Substitution effects in a minibinder against a Flavobacterium two-component regulator

A site that mixes aromatic and aliphatic side chains with charged and polar groups poses a double problem: a binder must cover the nonpolar surface while giving partners to any polar groups it shields from water. Such a site was examined on a Flavobacterium two-component regulator with a propeller domain, using a 94-residue minibinder. All structures and outcomes described here were computational predictions, and none was checked experimentally.

Target sequence, possibly a single domain of the protein: MKPFFSISFLLLVQILFGQNPYFNKIDKSQGLLTNSVYDIFQDKNDFMWFATEKGLCRFNGYSFRYFSLEGMTLKAGSCIQQDTFGRIWYENFDGYLYYVENNQLKKLNQNKSVGYFKFGFIKDQLYIINNNTVDVYDVKNLHLKKE

Starting binder sequence: GPKPLIYLGGDTYLLMIRKDQKDDTYTVDDDDPKIDIKVDPEKGKTTLTLTGFKDVKLVNKKYADKVTIVTKDGKTTVTIKDKVSTPAFLLTKS

In silico complex, binder last:
Amino acid sequence: MKPFFSISFLLLVQILFGQNPYFNKIDKSQGLLTNSVYDIFQDKNDFMWFATEKGLCRFNGYSFRYFSLEGMTLKAGSCIQQDTFGRIWYENFDGYLYYVENNQLKKLNQNKSVGYFKFGFIKDQLYIINNNTVDVYDVKNLHLKKE
Amino acid sequence: GPKPLIYLGGDTYLLMIRKDQKDDTYTVDDDDPKIDIKVDPEKGKTTLTLTGFKDVKLVNKKYADKVTIVTKDGKTTVTIKDKVSTPAFLLTKS
């Protein structure tokens, strides 16, 4: 840290003079709880989605909403995608795939994927590729089609 | 109120243009990077003048044919020809 003039004086000046109006327009505390953003996606309704260290977040131009589920192993994730029914999907970094439906976060897989996995949508099917396996789900009902 | 500019960490910001967007001006910090938004409702056009940003990228490529981005001498002009759209841009401060 710098000498006693550097840090302590700057903090005192900020307290005494308050906030600059321009700083209020770009306040980091306005919604995102973290500077660690791993993916950004704009959905079909033009809502913005952020995959962050603190979880999946939706922004409508006015306010932010974080989505979480009790028992999540890790909120940090990436790879935001949207299916044909409008659900928003992302994978956490611990091998689980989550989706938002009816404003609620839900988990697809009960057992985490081992190793590096990817997922994607082709027509009405969700493909999860995990090492040497491919799981295929029906997008409409989210039932596994191939065991 | 509306929050068209969101800090994402490092030197990166998100600018979201809303359907009800009006003329507006923002400064990012004391180094005076500037964002100027001009809406022309008669022509269905919105023009962004972005000073002090080294990179400007359109987030959703579905808007690519309605958005023109031109950068010259540290100033980027973005023209949006779609009054019903809500494009978003990643801005990297110089």

In the starting model, binder Ile6, Leu8, Leu14 and Met16 covered a nonpolar patch that included target Ile40, Met48, Phe50 and Phe59. Binder Lys62, Tyr63 and Thr86 made polar contacts with target Asp46. Each mutant was built on the best design so far and compared with it, and only improvements were carried forward.

Our calculations indicated that D30Y/T86H disfavored complex formation with the target. Binder Thr86 had hydrogen-bonded to target Asp46 and, through its backbone, to target Gln42, whereas binder Asp30 had no persistent partner. The mutant could not be placed reliably, so a poor fit of the larger histidine remained a conjecture.

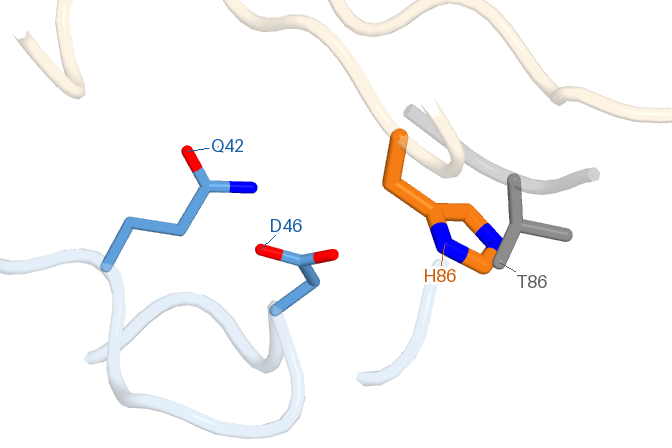
Close-up of T86H, with the old side chain in gray, the new one in orange, and target Gln42 and Asp46 in blue. Only one of the repeated predictions is pictured each time, with dashes for its possible hydrogen bonds; some don't hold up in repeat predictions, and the text doesn't count them.

For R18E/Y63N, predicted affinity was retained. Binder Arg18 had rested against target Tyr62 and binder Tyr63 had hydrogen-bonded to target Asp46, and both contacts disappeared. New hydrogen bonds, from binder Tyr13 to target Lys28 and between the backbones of binder Tyr7 and target Leu32, may have compensated.

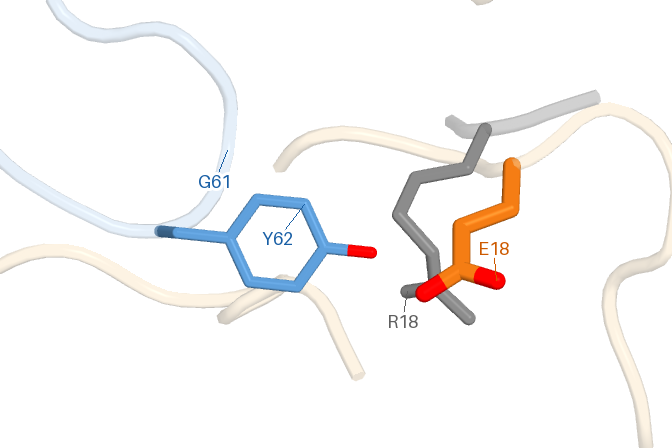
Close-up of R18E with target Gly61 and Tyr62.

The computed effect of Y7Q/I37V/T86Y on binding was a reduction. Binder Gln7, in the first strand, lost tyrosine's packing against target Lys28, and binder Tyr86 kept the backbone bond to target Gln42 but no longer engaged target Asp46. Binder position 37 had no lasting contact in either form. The binder also shifted, possibly in response to the changes at 7 or 86.

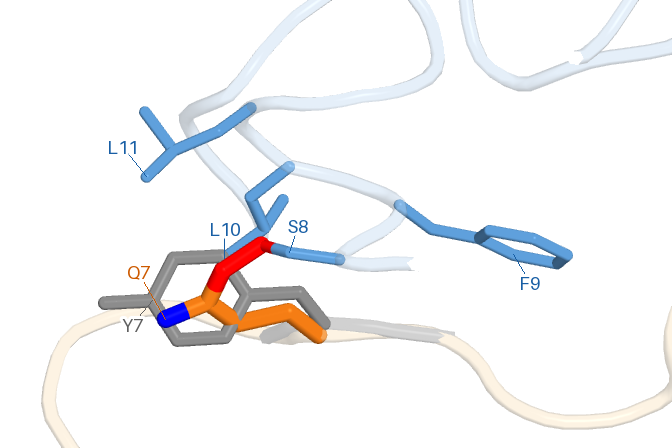
Y7Q with target Ser8, Phe9, Leu10 and Leu11, the old binder superposed on the new pose.

One would expect the D30H/A88G mutant to bind about as tightly as the best design so far. Removing the methyl group of binder Ala88 ended its contact with target Met48, but in a shifted pose the glycine backbone bonded to target Gln42, perhaps an even exchange. Binder His30 found no stable partner.

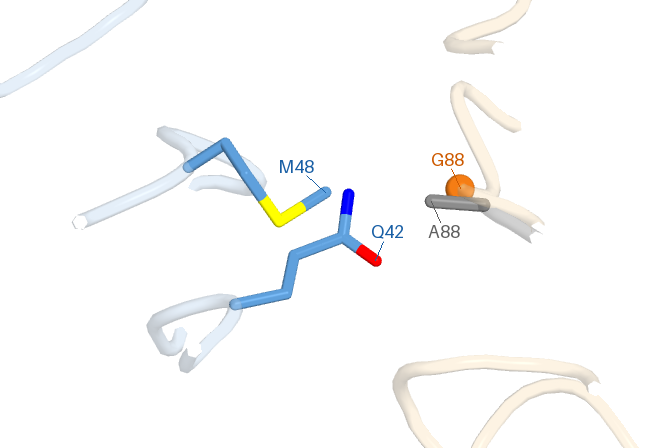
Close-up of A88G with target Gln42 and Met48.

Our calculations indicated that T27K/T86N was neutral toward complex formation. Binder Thr27, in the third strand, had only grazed target Ile26, while the lysine lay against target Phe23 and paired its backbone with that of target Asn24. This gain may have offset the loss of target Asp46 as a partner for binder position 86.

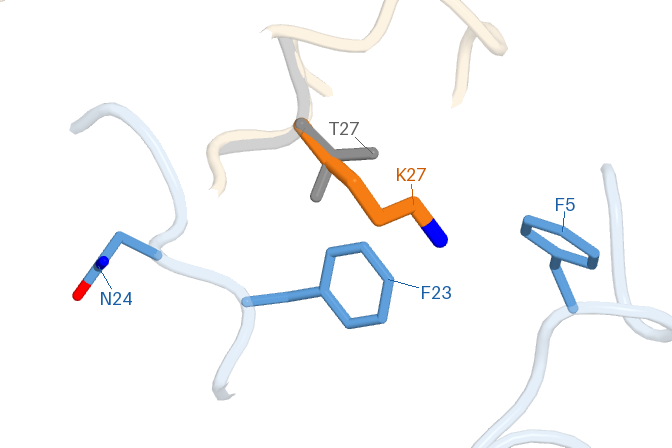
T27K with target Phe5, Phe23 and Asn24, the old binder superposed on the new pose.

For L8V/Y13D/M16T, predicted affinity was greatly diminished, and no dependable pose emerged. Binder Leu8 had contacted target Ile40 and Phe50, and binder Met16 had covered target Met48 and Phe59. Shorter, β-branched residues probably filled this patch poorly, although the new charge at binder position 13, previously without a stable contact, could also have contributed.

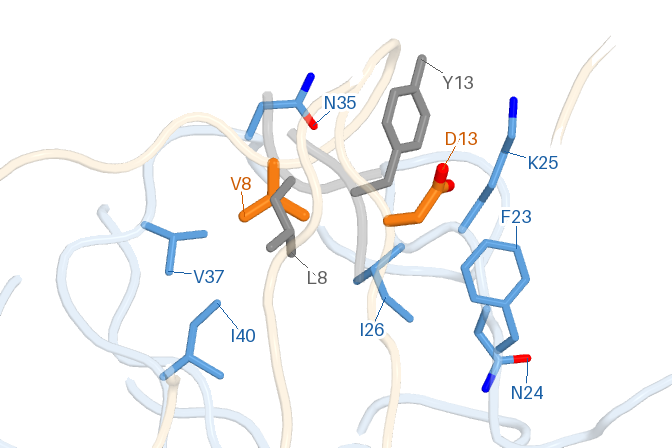
L8V and Y13D with target Phe23, Asn24, Lys25, Ile26, Asn35, Val37 and Ile40.

The modelled effect of I6F/A88Y on binding was a reduction. Binder Ile6 had nestled among target Leu32, Phe59 and Phe64, and binder Ala88 against target Met48. Aromatic rings may have been too bulky for these spaces, but the mutant's placement was too uncertain to show this.

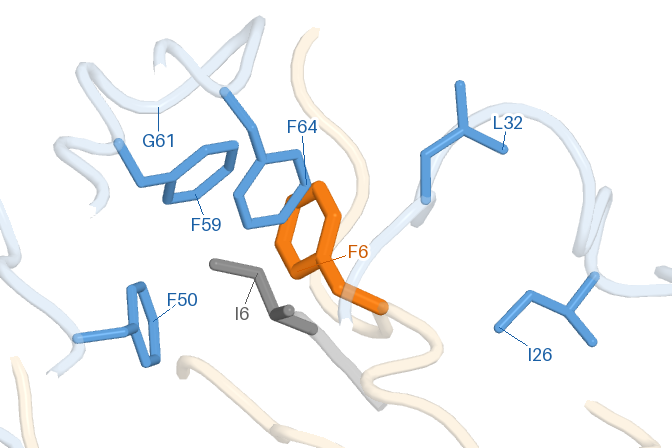
I6F with target Ile26, Leu32, Phe50, Phe59, Gly61 and Phe64.

One would expect the G9V/K62E mutant to bind far more weakly. Binder Lys62, on the helix, had formed a salt bridge with target Asp46, which glutamate would tend to repel. Valine added bulk where binder Gly9 had skimmed target Asn35. Either could have mattered, and no credible complex was obtained.

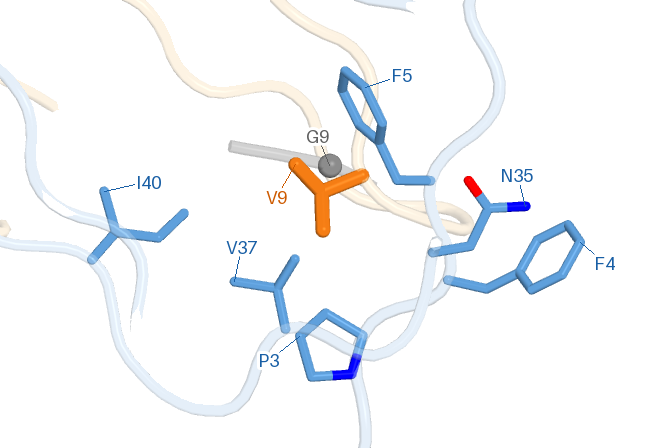
G9V with target Pro3, Phe4, Phe5, Asn35, Val37 and Ile40.

Our calculations indicated that P2R/N60E strongly disfavored complex formation. Both substitutions put long, charged side chains into loops, where binder Pro2 had leaned on target Tyr62 and binder Asn60 had brushed target Gln42. Losing the contact between proline and an aromatic ring was a plausible cost, though the new binding mode was unresolved.

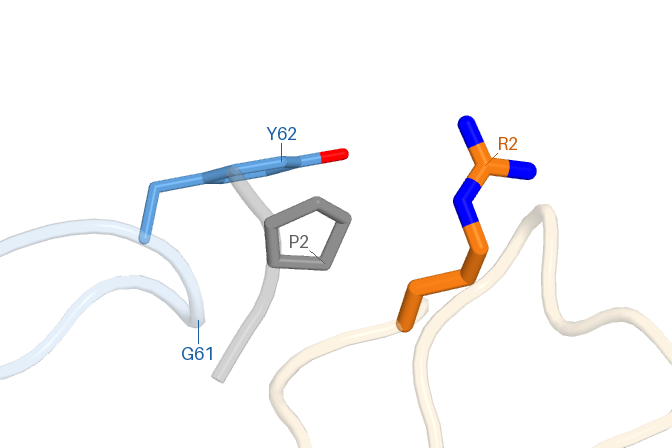
P2R with target Gly61 and Tyr62, the mutant superposed on the earlier design's pose.

For P2S/L8R, predicted affinity fell sharply, and the binder had no well-defined placement. Arginine brought a charge to where binder Leu8 had met the nonpolar target residues Ile40 and Phe50, and burying it would probably be costly. Binder Pro2 was again removed from beside target Tyr62, so the effects could not be separated.

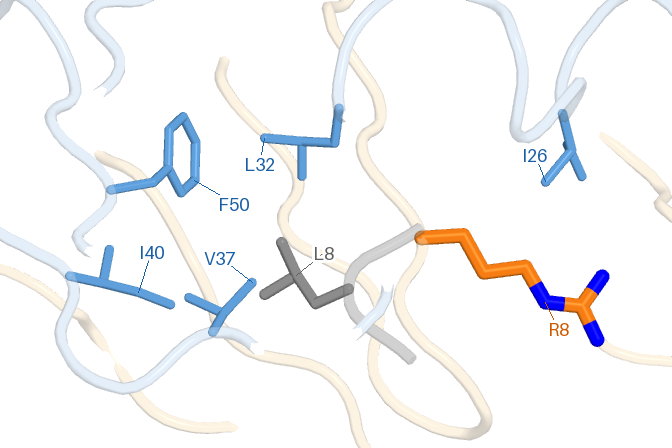
L8R with target Ile26, Leu32, Val37, Ile40 and Phe50, the mutant superposed on the earlier design's pose.

The computed effect of R18V/K75V on binding was an improvement. Binder Val18 only grazed target Gly61 and Tyr62, where arginine had packed against the tyrosine, and binder position 75 had no regular contact before or after. Elsewhere, binder Tyr13 gained packing and a hydrogen bond with target Lys28, suggesting an indirect benefit. This mutant replaced the starting binder as the best design so far.

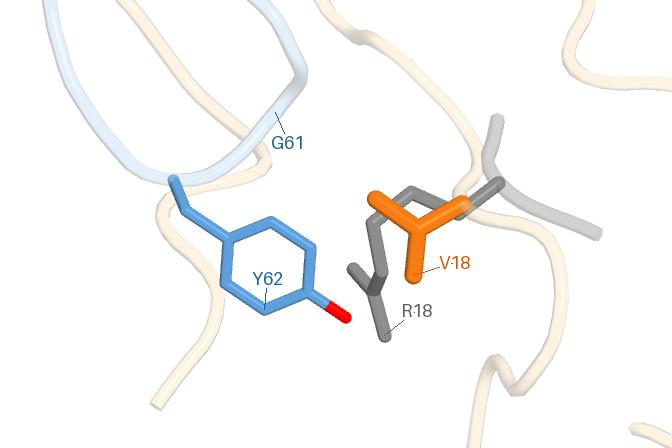
Close-up of R18V with target Gly61 and Tyr62.

One would expect the Y26N/N60L/K62H mutant to bind much more weakly than that design. Binder Tyr26 had covered target Asn24 and Ile26, binder Asn60 had adjoined target Gln42, and binder Lys62 had engaged target Asp46 and the backbone of target Lys44. The mutant lacked a reliable pose, perhaps because aromatic packing and charge pairing were removed together.

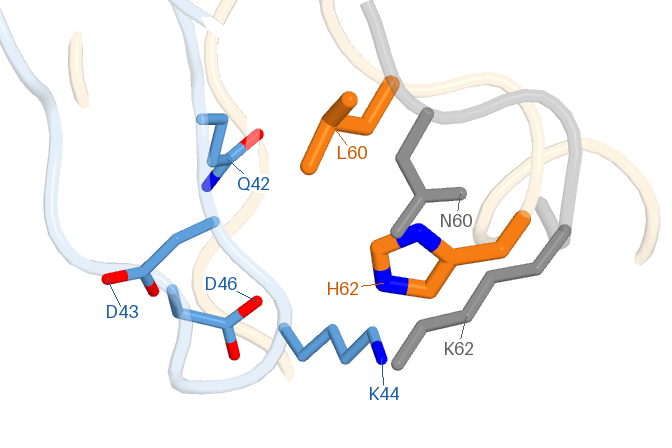
N60L and K62H with target Gln42, Asp43, Lys44 and Asp46.

Our calculations indicated that V18K/T25S disfavored complex formation. Binder Ser25 preserved threonine's packing against target Phe23 and its hydrogen bonds with target Asn24, while binder Lys18 gave up only marginal contacts. These changes did not explain the result.

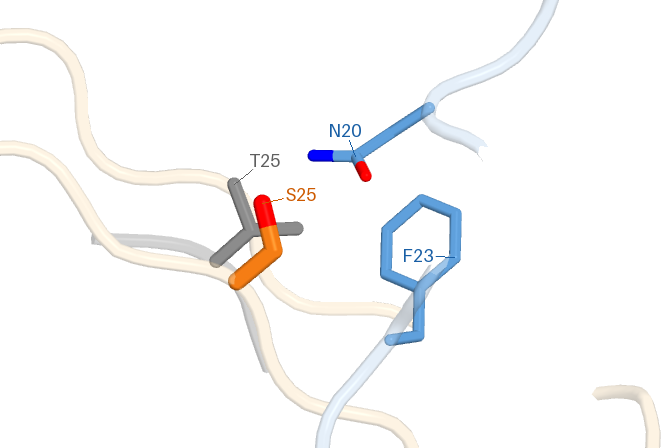
Close-up of T25S with target Asn20 and Phe23.

For G9R/M16F/D24N, predicted affinity was greatly diminished. Binder Arg9 placed a positive charge near target Lys28, which lost its contacts with binder Tyr7 and Tyr13 as the pose shifted. Of methionine's partners, binder Phe16 kept only target Met48, and binder Asn24 lost aspartate's hydrogen bond to target Asn24. Repulsion and poorer packing probably both contributed.

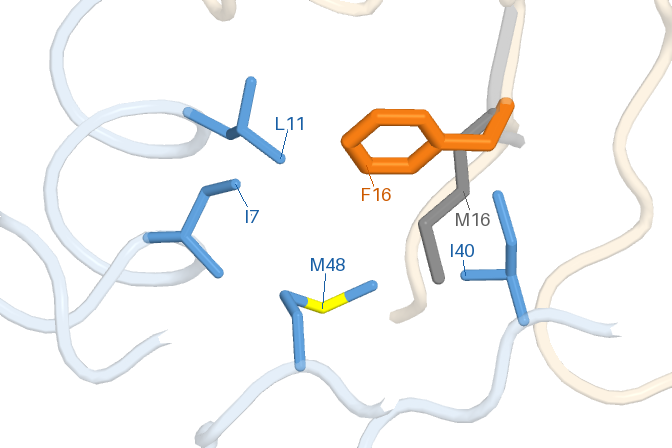
M16F with target Ile7, Leu11, Ile40 and Met48, the old binder superposed on the new pose.

The modelled effect of K3M/I6F/N60S on binding was a large reduction. Binder Met3 lacked the earlier backbone bond to target Gly61, and binder Ser60 scarcely reached target Gln42. Binder Phe6 kept target Phe59 but traded target Phe64 for Ile26, while binder Leu8 left target Phe50, again suggesting that a ring fitted poorly at binder position 6.

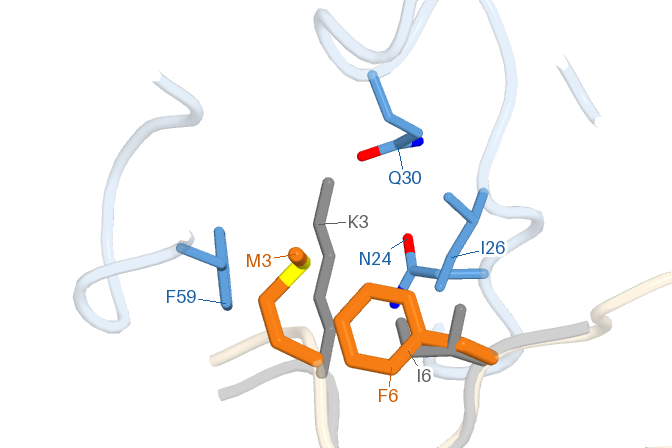
K3M and I6F with target Asn24, Ile26, Gln30 and Phe59, the old binder superposed on the new pose.

One would expect the L5I/I6V/V18K mutant to bind more tightly. Binder Ile5 still met target Ile26, and binder Val6 still met target Phe59 and Phe64. These β-branched residues may have seated the first strand better, since binder Tyr7 gained a backbone bond with target Leu32. Binder Lys18 had no lasting contact, and the salt bridge from binder Lys62 to target Asp46 was lost. All three substitutions were carried forward.

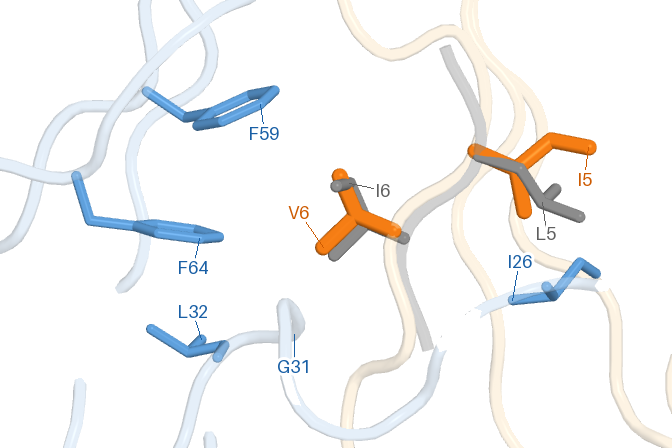
I6V and L5I with target Ile26, Gly31, Leu32, Phe59 and Phe64.

Our calculations indicated that Y13F/Y26I/V28I strongly disfavored complex formation. Lacking the hydroxyl, binder Phe13 lost the hydrogen bond to target Lys28, along with packing against target Ile26 and Lys28. Binder Ile26 kept target Ile26 but lost target Asn24, and the faint contacts of binder position 28 vanished. The tyrosine replacements seemed the likelier causes, although neither was tested alone.

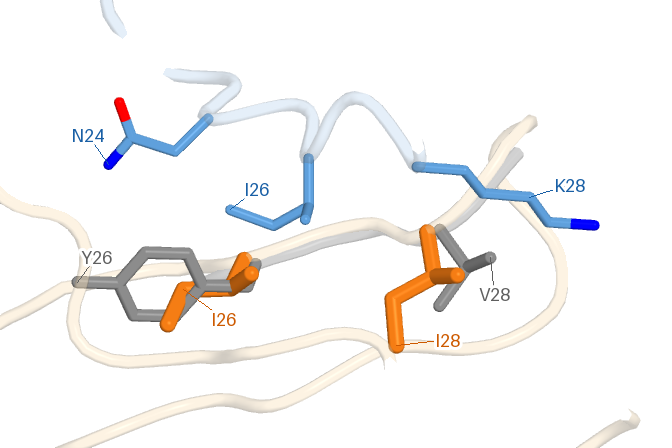
Y26I and V28I with target Asn24, Ile26 and Lys28.

For V59I/N60D, predicted affinity improved over the best design so far. Binder Val59, in a loop, had hardly reached target Ile40, whereas the longer isoleucine packed against it. Binder Asp60 lost asparagine's hydrogen bond to the backbone of target Gln42. Added nonpolar contact may have outweighed that loss, and both substitutions were kept.

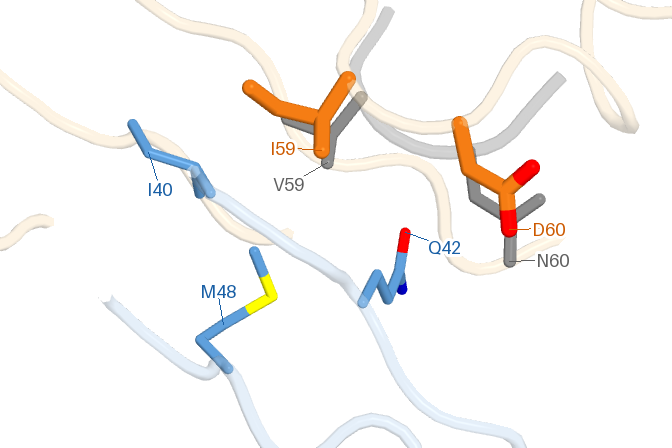
V59I and N60D with target Ile40, Gln42 and Met48.

This mutant was the best design overall. It differed from the start by L5I/I6V/R18K/V59I/N60D/K75V and was predicted to bind far better, with a confidently modelled interface.

Final binder sequence: GPKPIVYLGGDTYLLMIKKDQKDDTYTVDDDDPKIDIKVDPEKGKTTLTLTGFKDVKLIDKKYADKVTIVTKDGVTTVTIKDKVSTPAFLLTKS

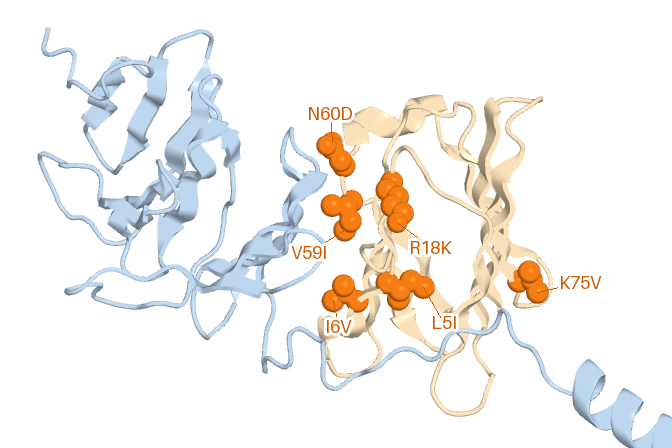
The whole final complex, with the target in pale blue, the binder in pale orange and side chains that differ from the start as orange spheres.

Taken together, the predictions favored aliphatic side chains over the target's nonpolar surface. Binder Ile5 met target Ile26, binder Val6 met target Phe59 and Phe64, and binder Leu8, Leu14 and Met16 spanned target Leu32, Met48, Phe50 and Phe59. Binder Ile59 and Leu90 covered target Ile40, and binder Pro2 lay against target Tyr62. Around this core, the favored design set binder Tyr7, Tyr13 and Asp29 against target Lys28, and paired the binder strand bearing Thr25, Tyr26 and Thr27 with the backbone of target Asn24 and Ile26.

Because substitutions always came in groups, the features to avoid were inferred rather than isolated. The predictions disfavored mutants with a ring at binder position 6, 16, 86 or 88, a shortened or charged side chain at 8, added bulk at 9, or loss of binder Pro2 or the tyrosines at 7, 13 and 26. Mutants replacing binder Lys62 also fared badly, although its salt bridge appeared dispensable, and at binder position 60 only asparagine and aspartate occurred in favored designs. Above all, the predictions favored closely fitted aliphatic packing bordered by tyrosines and backbone hydrogen bonds, with no added positive charge beside target Lys28.